A helix-borne glutamate, met by two heavy-chain loops at once, marked one side of the binding site on a DUF5634 family protein from Paraliobacillus. The site continued across neighbouring strands. The target sequence, possibly a single domain, was: MKIRMRNQLIENLELSIPQLSNKYHFDSMTTYLAKGQADSLYIGYKITVNTRNYYVYLPFMSYSEEALIPLTPIWTLQSENYKGPSFRGFDHLDNCLDALDQSGKDNSINQAI

The starting binder was an antibody Fv: VH: QVQLVQSGAEVKKPGASVKVSCKASGYTFTSYYMHWVRQAPGQGLEYMGWINPNNGNTNYAQKFQGRVTMTRDTSISTVYMEVRRLRSDDTAVYYCATERQQRLVWGQGTLVTVSS VL: DIVMTQSPSSLSASVGDRVTITCRASQNIGDELHWYQHEPGKAPKLLIYAADFLQGGVTSRFSGSGSGTDFTLTISTLQPEDFATYYCLQKFSLLFTFGGGTKVDIK

Predicted starting complex, target first:
Amino acid sequence: MKIRMRNQLIENLELSIPQLSNKYHFDSMTTYLAKGQADSLYIGYKITVNTRNYYVYLPFMSYSEEALIPLTPIWTLQSENYKGPSFRGFDHLDNCLDALDQSGKDNSINQAI
Amino acid sequence: QVQLVQSGAEVKKPGASVKVSCKASGYTFTSYYMHWVRQAPGQGLEYMGWINPNNGNTNYAQKFQGRVTMTRDTSISTVYMEVRRLRSDDTAVYYCATERQQRLVWGQGTLVTVSS
Amino acid sequence: DIVMTQSPSSLSASVGDRVTITCRASQNIGDELHWYQHEPGKAPKLLIYAADFLQGGVTSRFSGSGSGTDFTLTISTLQPEDFATYYCLQKFSLLFTFGGGTKVDIK
């Protein structure tokens, strides 16, 4: 069990945005927090590419109000999709972001991530 | 600790311009978008747009396209918001705000009065 | 721009009443709807984030519900300190939009 402090986790994500935004040409990138399945908490980024939202996150369980337990080290890339979400799993954040960046460049070929 | 300090109140005539400053302290200025919101007397909150201080990119609400310009000076951690061709219905308190930890942190507000 | 239609624009209620305020979005915004309490001359105070999360330090009399396009803020037992104007705010788009506000007057 590897406990994470919520505020520190979010701050680390926030502080990484300039470096990631310099590396990738997303329309926007902000931190993301949402309720997940089975009372999990999704924490990561909301990224806009070509007017569409994409969500890149890890799932956590609350140990307390401020302490979280990671449920998996696998990053989820979830696309905004009117017919339902499209999901892909990645071992590392950079692989998630690379896939999203390539999808933006190949918009005519890819449907959703 | 996080603080947004705005420039003082202004009185303008219709047709003029106003430029409001917002100086940030207590956090990494370039990591967080800056938003502008206004509230006219007796009215609700109205979103105006954002600037990314890291690269200067902006996006304005449709109502303000063509009349609003946002800029920043990273050397003094300051954002500027300018409204041109002022009308009497631009009288409002103007707020800057930044989102940290999933919540907005607000400046103290700047009253801009537009009267003939 | 995403339009948020908030109702009612004002209401009067007695201490102890259950108060319900609604917002409707012009498009599906998932759960990216937030509720603020605002007193003139002060910064807005976050009450509920992501549709139904209670902000730390906020009394449990406040609750949120809804997803997609229809959202509700509930005050279970109105107290004198709840006299304020309430706004919904969508953050689905980074071009945020507020609802028109609901002024709650306590009889």

All structures and outcomes described here were computed, with each modelled complex judged at its interface, and none was measured. Numbering is sequential along each chain; H: and L: mark the binder's heavy and light chains, and unprefixed residues belong to the target, the glutamate being E14. Each mutant was made from, and compared with, the best design so far, called the parent sequence.

## Mutant 1

With H:S31→G + H:Q101→R, the complex was predicted to form far less readily. H:S31 in CDR-H1 had rested on L15 and P18, while H:Q101 in CDR-H3 had packed on I10 and hydrogen-bonded to N7 and E14. The mutant had no reliable pose, and either the lost serine or the longer, charged arginine could have been responsible.

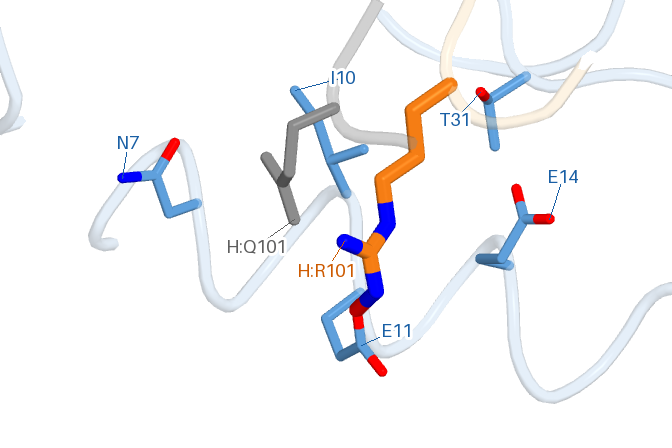
H:Q101→R near N7, I10 and E14, with the old side chain gray, the new one orange and target residues blue. Only one of the repeated predictions is pictured each time, with dashes for its possible hydrogen bonds; the description keeps to bonds found in a majority of the models.

## Mutant 2

H:Q102→A was predicted to weaken binding greatly. This CDR-H3 glutamine had hydrogen-bonded to both the side chain and backbone of T31 and packed on L33. Alanine has neither its reach nor its polar tip, which probably explained why no convincing pose remained.

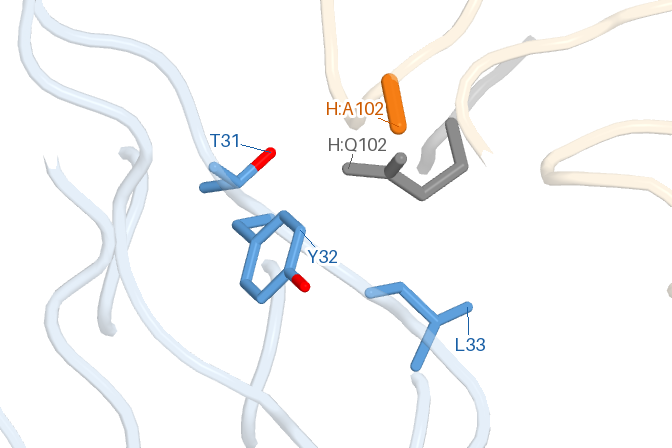
H:Q102→A beside T31, Y32 and L33.

## Mutant 3

Against the target, H:T30→A + L:S93→W was predicted to perform far worse than the parent sequence. The original residues, in CDR-H1 and CDR-L3, had only grazed P18 and K46, respectively. Such slight contacts did not explain the uncertain docking, although tryptophan may have been too bulky.

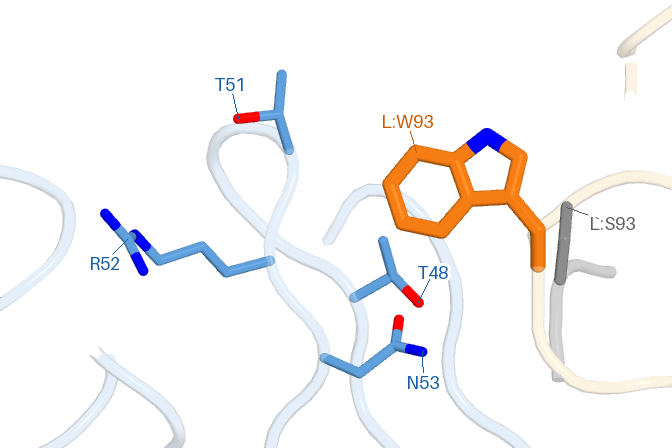
L:S93→W near T48, T51, R52 and N53.

## Mutant 4

After L:E32→N, the modelled complex formed much less readily. The CDR-L1 glutamate had made a salt bridge with K46 and a hydrogen bond to Y55. The shorter, neutral asparagine gave no dependable pose, suggesting that this site needed the charge, the reach or both.

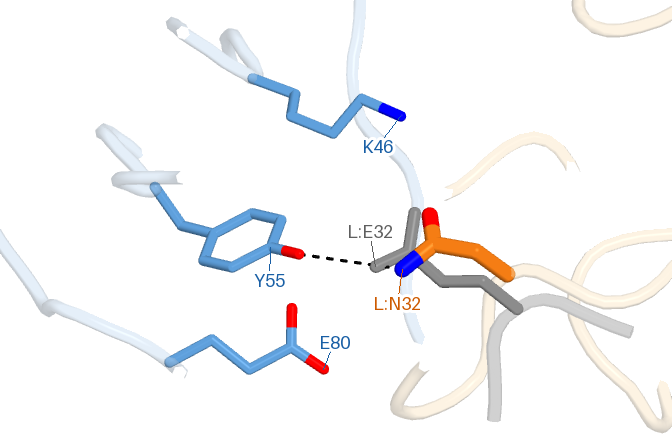
L:E32→N beside K46, Y55 and E80.

## Mutant 5

The prediction for H:Q102→K was much weaker binding. Like alanine, lysine left the antibody without a credible placement. It is long enough to reach T31 but can only donate hydrogen bonds, so the glutamine's neutral amide, which also accepts them, seemed to matter.

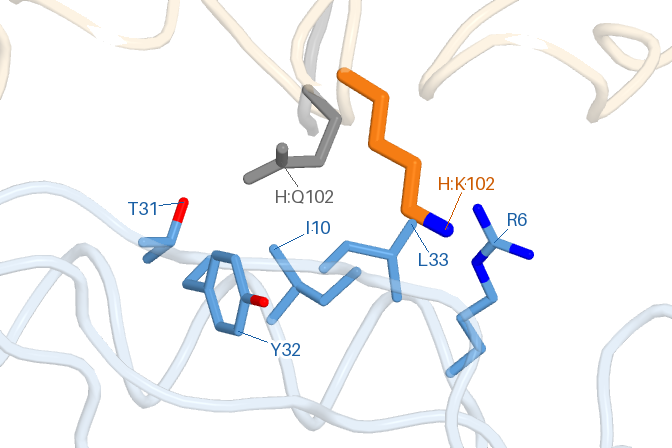
H:Q102→K near R6, I10, T31 and L33, laid onto the earlier pose.

## Mutant 6

The H:Y32→H mutant was predicted to outperform the parent sequence. This CDR-H1 position kept its packing on E14 but lost its hydrogen bond, while neighbouring H:S31 gained one to the E14 backbone. In this pose, the smaller ring may have let the loop settle against the helix. The change was carried forward.

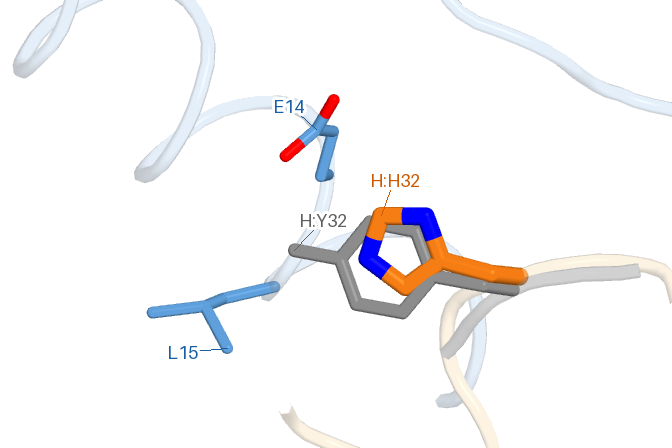
H:Y32→H beside E14 and L15.

## Mutant 7

With H:S31→R + H:Q101→N, complex formation was predicted to be far less favourable. Arginine replaced the small serine bonded to the E14 backbone, and asparagine shortened the side chain lying against N7 and I10. No trustworthy pose emerged, and the two effects could not be separated.

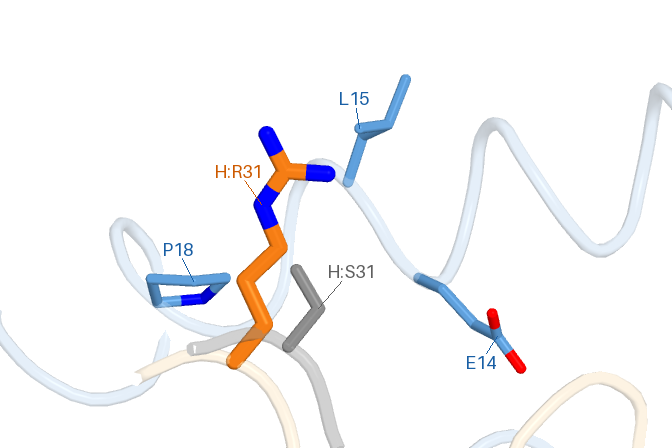
H:S31→R near E14, L15 and P18.

## Mutant 8

L:Y49→Q + L:F53→L was predicted to strengthen binding. Framework position L:49 gave up a hydrogen bond to R6 and now only brushed L33. In CDR-L2, the phenylalanine had covered L33, K35 and L41, whereas leucine retained just L41.

L:D52 lost its salt bridge with K35, but L:A50 gained packing on A34, and H:Q102 on I10. Replacing two aromatic rings may have allowed a closer fit to the strands, though neither change was tested alone. Both entered the parent sequence.

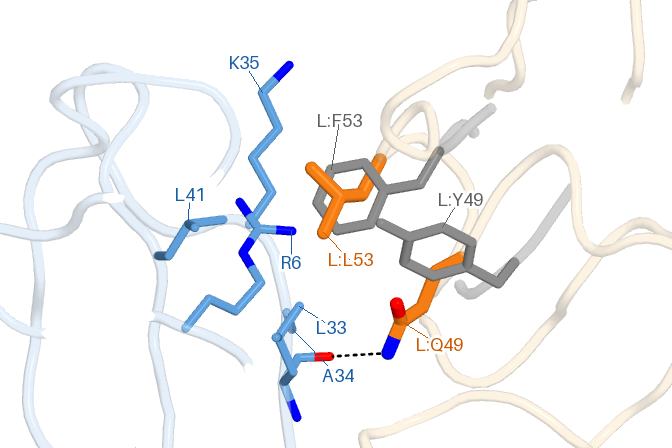
L:F53→L + L:Y49→Q near R6, L33, A34, K35 and L41.

## Mutant 9

The H:H32→D + L:F92→W mutant fared far worse than the parent sequence in the predictions. Aspartate put a negative charge where histidine had packed on E14. Tryptophan enlarged a CDR-L3 residue that had packed on E80 and bonded through its backbone to K46 and N53. Repulsion or crowding could each have left the pose unresolved.

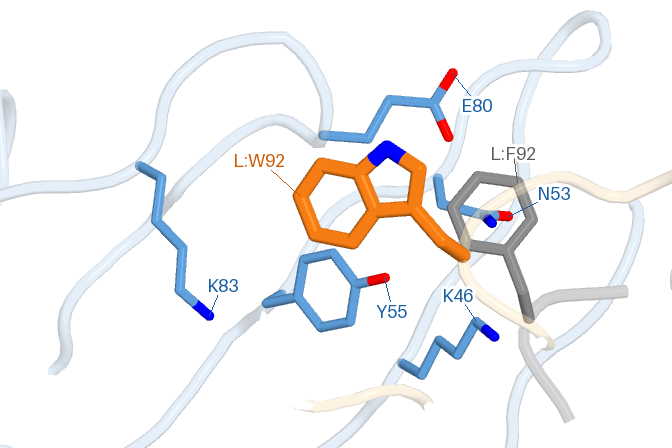
L:F92→W near K46, N53, Y55 and E80.

## Mutant 10

Given H:H32→Y + L:F92→L, the complex was expected to form far less readily. Tyrosine regained its hydrogen bond to E14, but the H:S31 bond to that residue's backbone disappeared, as did a salt bridge between H:R100 and E11. Leucine preserved the backbone bonds to K46 and N53 but lost the packing on E80. Both changes may have contributed.

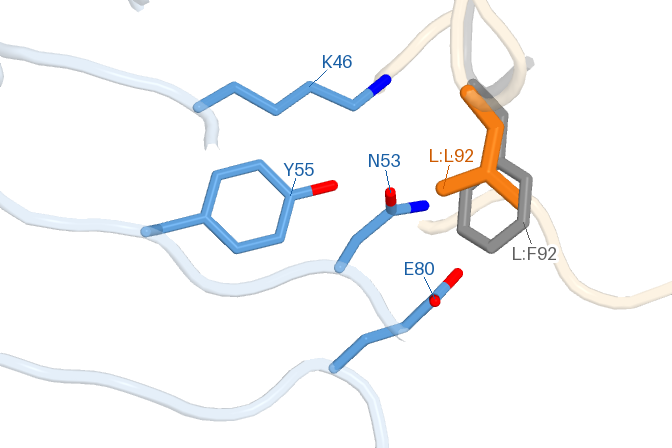
L:F92→L near K46, N53, Y55 and E80.

## Mutant 11

H:Y33→L + L:D52→I left predicted binding about unchanged. In CDR-H1, packing on T30 gave way to a glancing contact with S28 and T30, while the CDR-L2 isoleucine packed on K35, which aspartate had scarcely reached. L:L53 moved from L41 to A34 and K35. Gains and losses apparently balanced, and the parent sequence was retained.

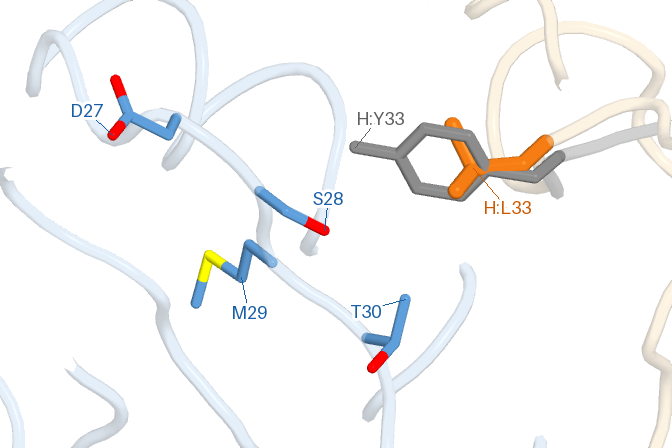
H:Y33→L beside D27, S28, M29 and T30.

## Mutant 12

Against the target, H:T30→I + L:F92→P was predicted to fall far short of the parent sequence, and its placement was uncertain. The threonine had hardly touched P18. Proline removed the ring lying on E80 and, lacking a backbone NH, may have disrupted the loop's bonds to K46 and N53, although its effect was not isolated.

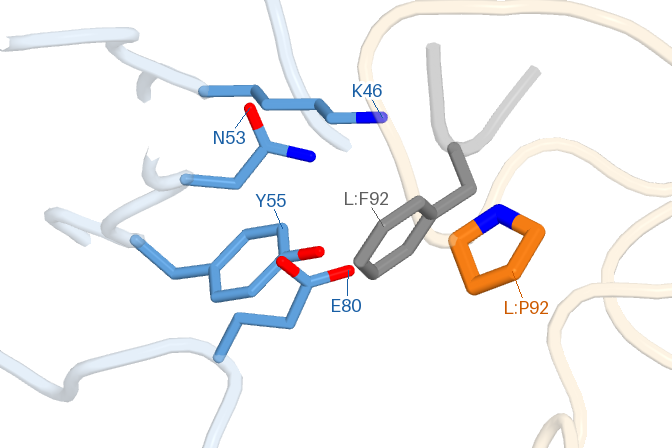
L:F92→P near K46, N53, Y55 and E80.

## Mutant 13

With H:H32→Y alone, the complex was predicted to form less readily. Tyrosine again bonded to E14 at the expense of the H:S31 bond and the salt bridge between H:R100 and E11, seemingly a poor exchange in this pose. The decline was smaller than in mutant 10, implying that L:F92→L had carried its own cost there.

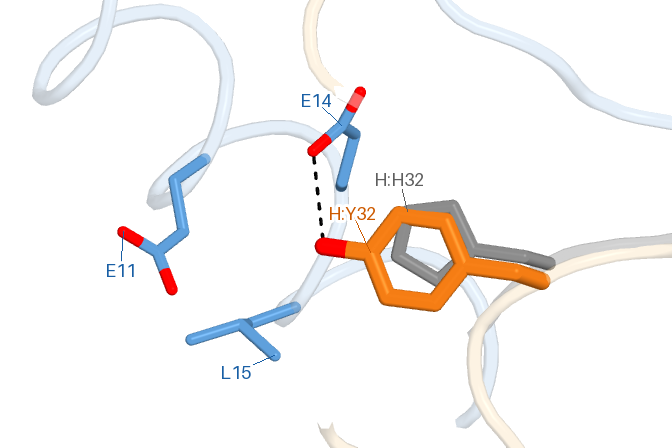
H:H32→Y beside E11, E14 and L15.

## Mutant 14

The prediction for H:H32→Y + H:Y33→L was stronger binding. The pose shifted, and tyrosine, in place of a histidine that only packed on E14, bonded to both its side chain and backbone and reached I17. H:R100 formed a salt bridge with E14, and H:T28 moved from L15 to P18.

The leucine left T30 and only skimmed D27 and S28. Since H:H32→Y alone had been unfavourable, the smaller neighbour probably helped by making room for the shift. This mutant became the parent sequence.

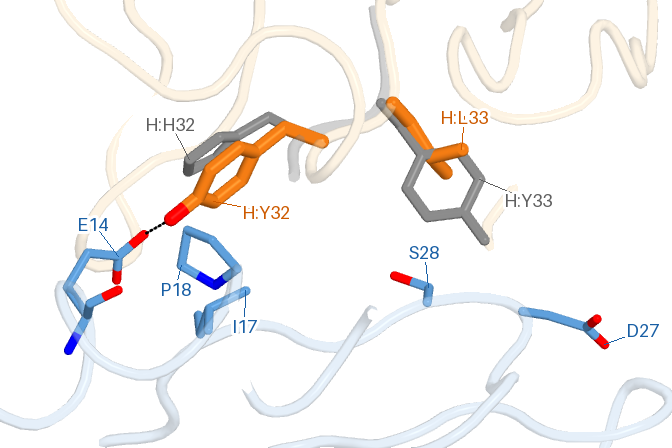
H:H32→Y + H:Y33→L near E14, I17, P18, D27 and S28, with the old binder laid onto the new pose.

## Mutant 15

The L:I29→V mutant was predicted to perform on par with the parent sequence. Neither residue at this CDR-L1 position made steady contact with the target. Nearby L:D31 gained a hydrogen bond to the target's Y32 without evident benefit, and the change was not kept.

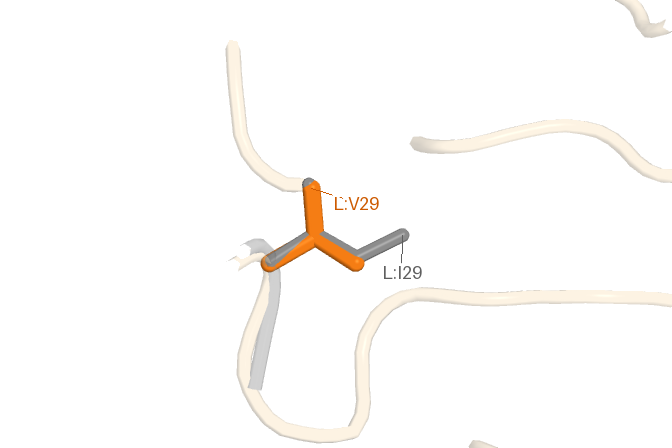
L:I29→V, with no target residue close enough to be drawn.

## Mutant 16

After L:I29→N + L:L94→V, the modelled complex formed far less readily. Asparagine made a faint new contact with Y82, and the shorter valine in CDR-L3 kept T48 but lost S28. The pose moved, costing H:Y32 its packing on I17 and its bond to the E14 backbone. Either change might have loosened the hold on the helix from a distance.

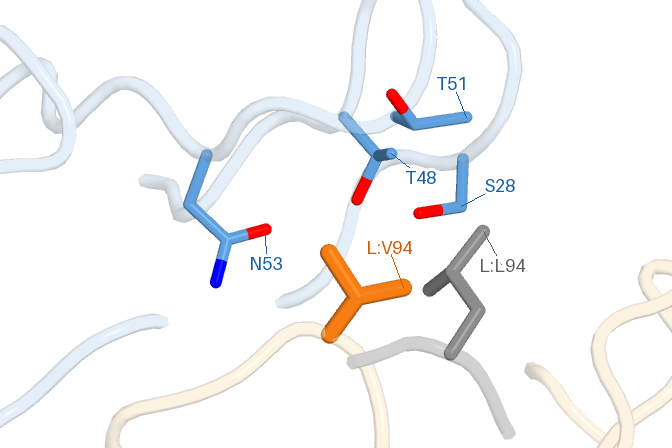
L:L94→V near S28, T48, T51 and N53.

## Mutant 17

H:Y32→E + L:A50→K was predicted to weaken binding sharply, and no pose could be assigned with confidence. Glutamate replaced the ring on E14 and I17 with a charge likely to repel E14. Lysine put a long, charged chain where the CDR-L2 alanine had fitted against A34. Either could have sufficed.

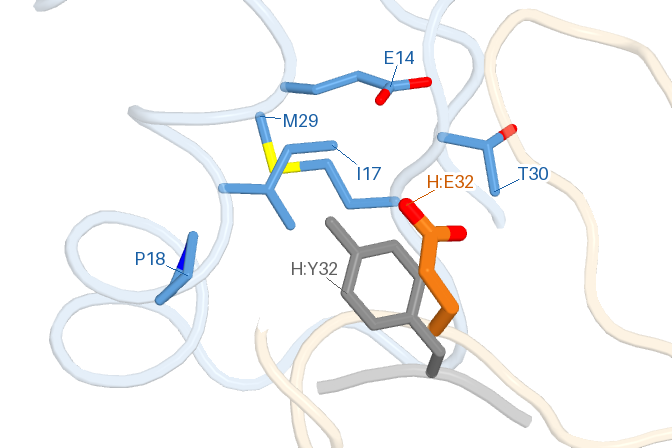
H:Y32→E near E14, I17, P18 and T30.

## Mutant 18

Against the target, H:Q102→F + L:D52→Q was predicted to perform far worse than the parent sequence. Phenylalanine packed on I10, T31, Y32 and L33 but lost the hydrogen bond to T31, while glutamine packed on K35 as aspartate had. Given the earlier results at H:102, the missing amide was the likelier cause, though this pair did not isolate it.

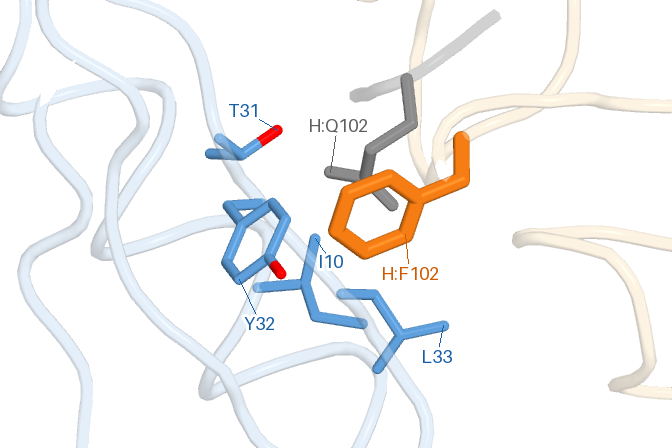
H:Q102→F among I10, T31, Y32 and L33.

## The resulting design

The best design was mutant 14, which had a confidently modelled interface and was predicted to bind far better than the start. With H:Y32 restored, its net changes were H:Y33→L + L:Y49→Q + L:F53→L, giving: VH: QVQLVQSGAEVKKPGASVKVSCKASGYTFTSYLMHWVRQAPGQGLEYMGWINPNNGNTNYAQKFQGRVTMTRDTSISTVYMEVRRLRSDDTAVYYCATERQQRLVWGQGTLVTVSS VL: DIVMTQSPSSLSASVGDRVTITCRASQNIGDELHWYQHEPGKAPKLLIQAADLLQGGVTSRFSGSGSGTDFTLTISTLQPEDFATYYCLQKFSLLFTFGGGTKVDIK

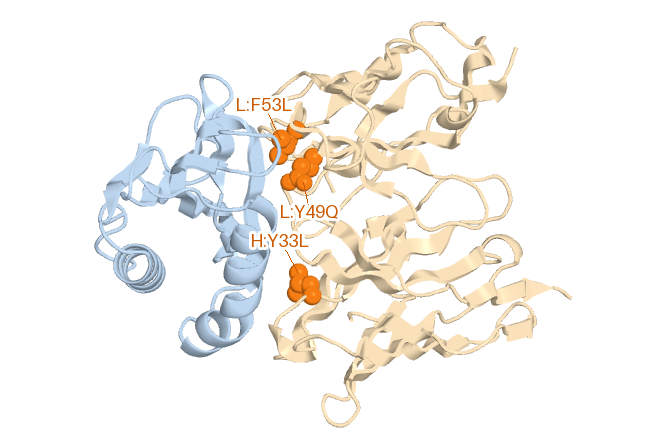
The final complex, with the target pale blue, the binder pale orange and side chains differing from the start as orange spheres.

The predictions favoured a binder that gripped the helix and strands together. E14 was held by H:Y32, the positive charge of H:R100 and the backbone of H:Q101. Position H:32 suited a polar ring: histidine when H:33 was tyrosine, and tyrosine when it was the smaller leucine. On the strands, single changes gave the clearest support to glutamine at H:102, bonding to T31, and glutamate at L:32, facing K46 and Y55.

Glutamine at L:49, which finally bonded to the L33 backbone, and leucine at L:53 were favoured as a pair over aromatic rings along L33, A34, K35 and L41. Phenylalanine remained the preferred residue at L:92, whose backbone met N53. The predictions argued against trading the polar anchors for shorter, differently charged or purely hydrophobic side chains. Less firmly, because these came in paired changes, they disfavoured acids facing E14, a long side chain against A34, proline at L:92 and replacements of H:S31 or H:Q101.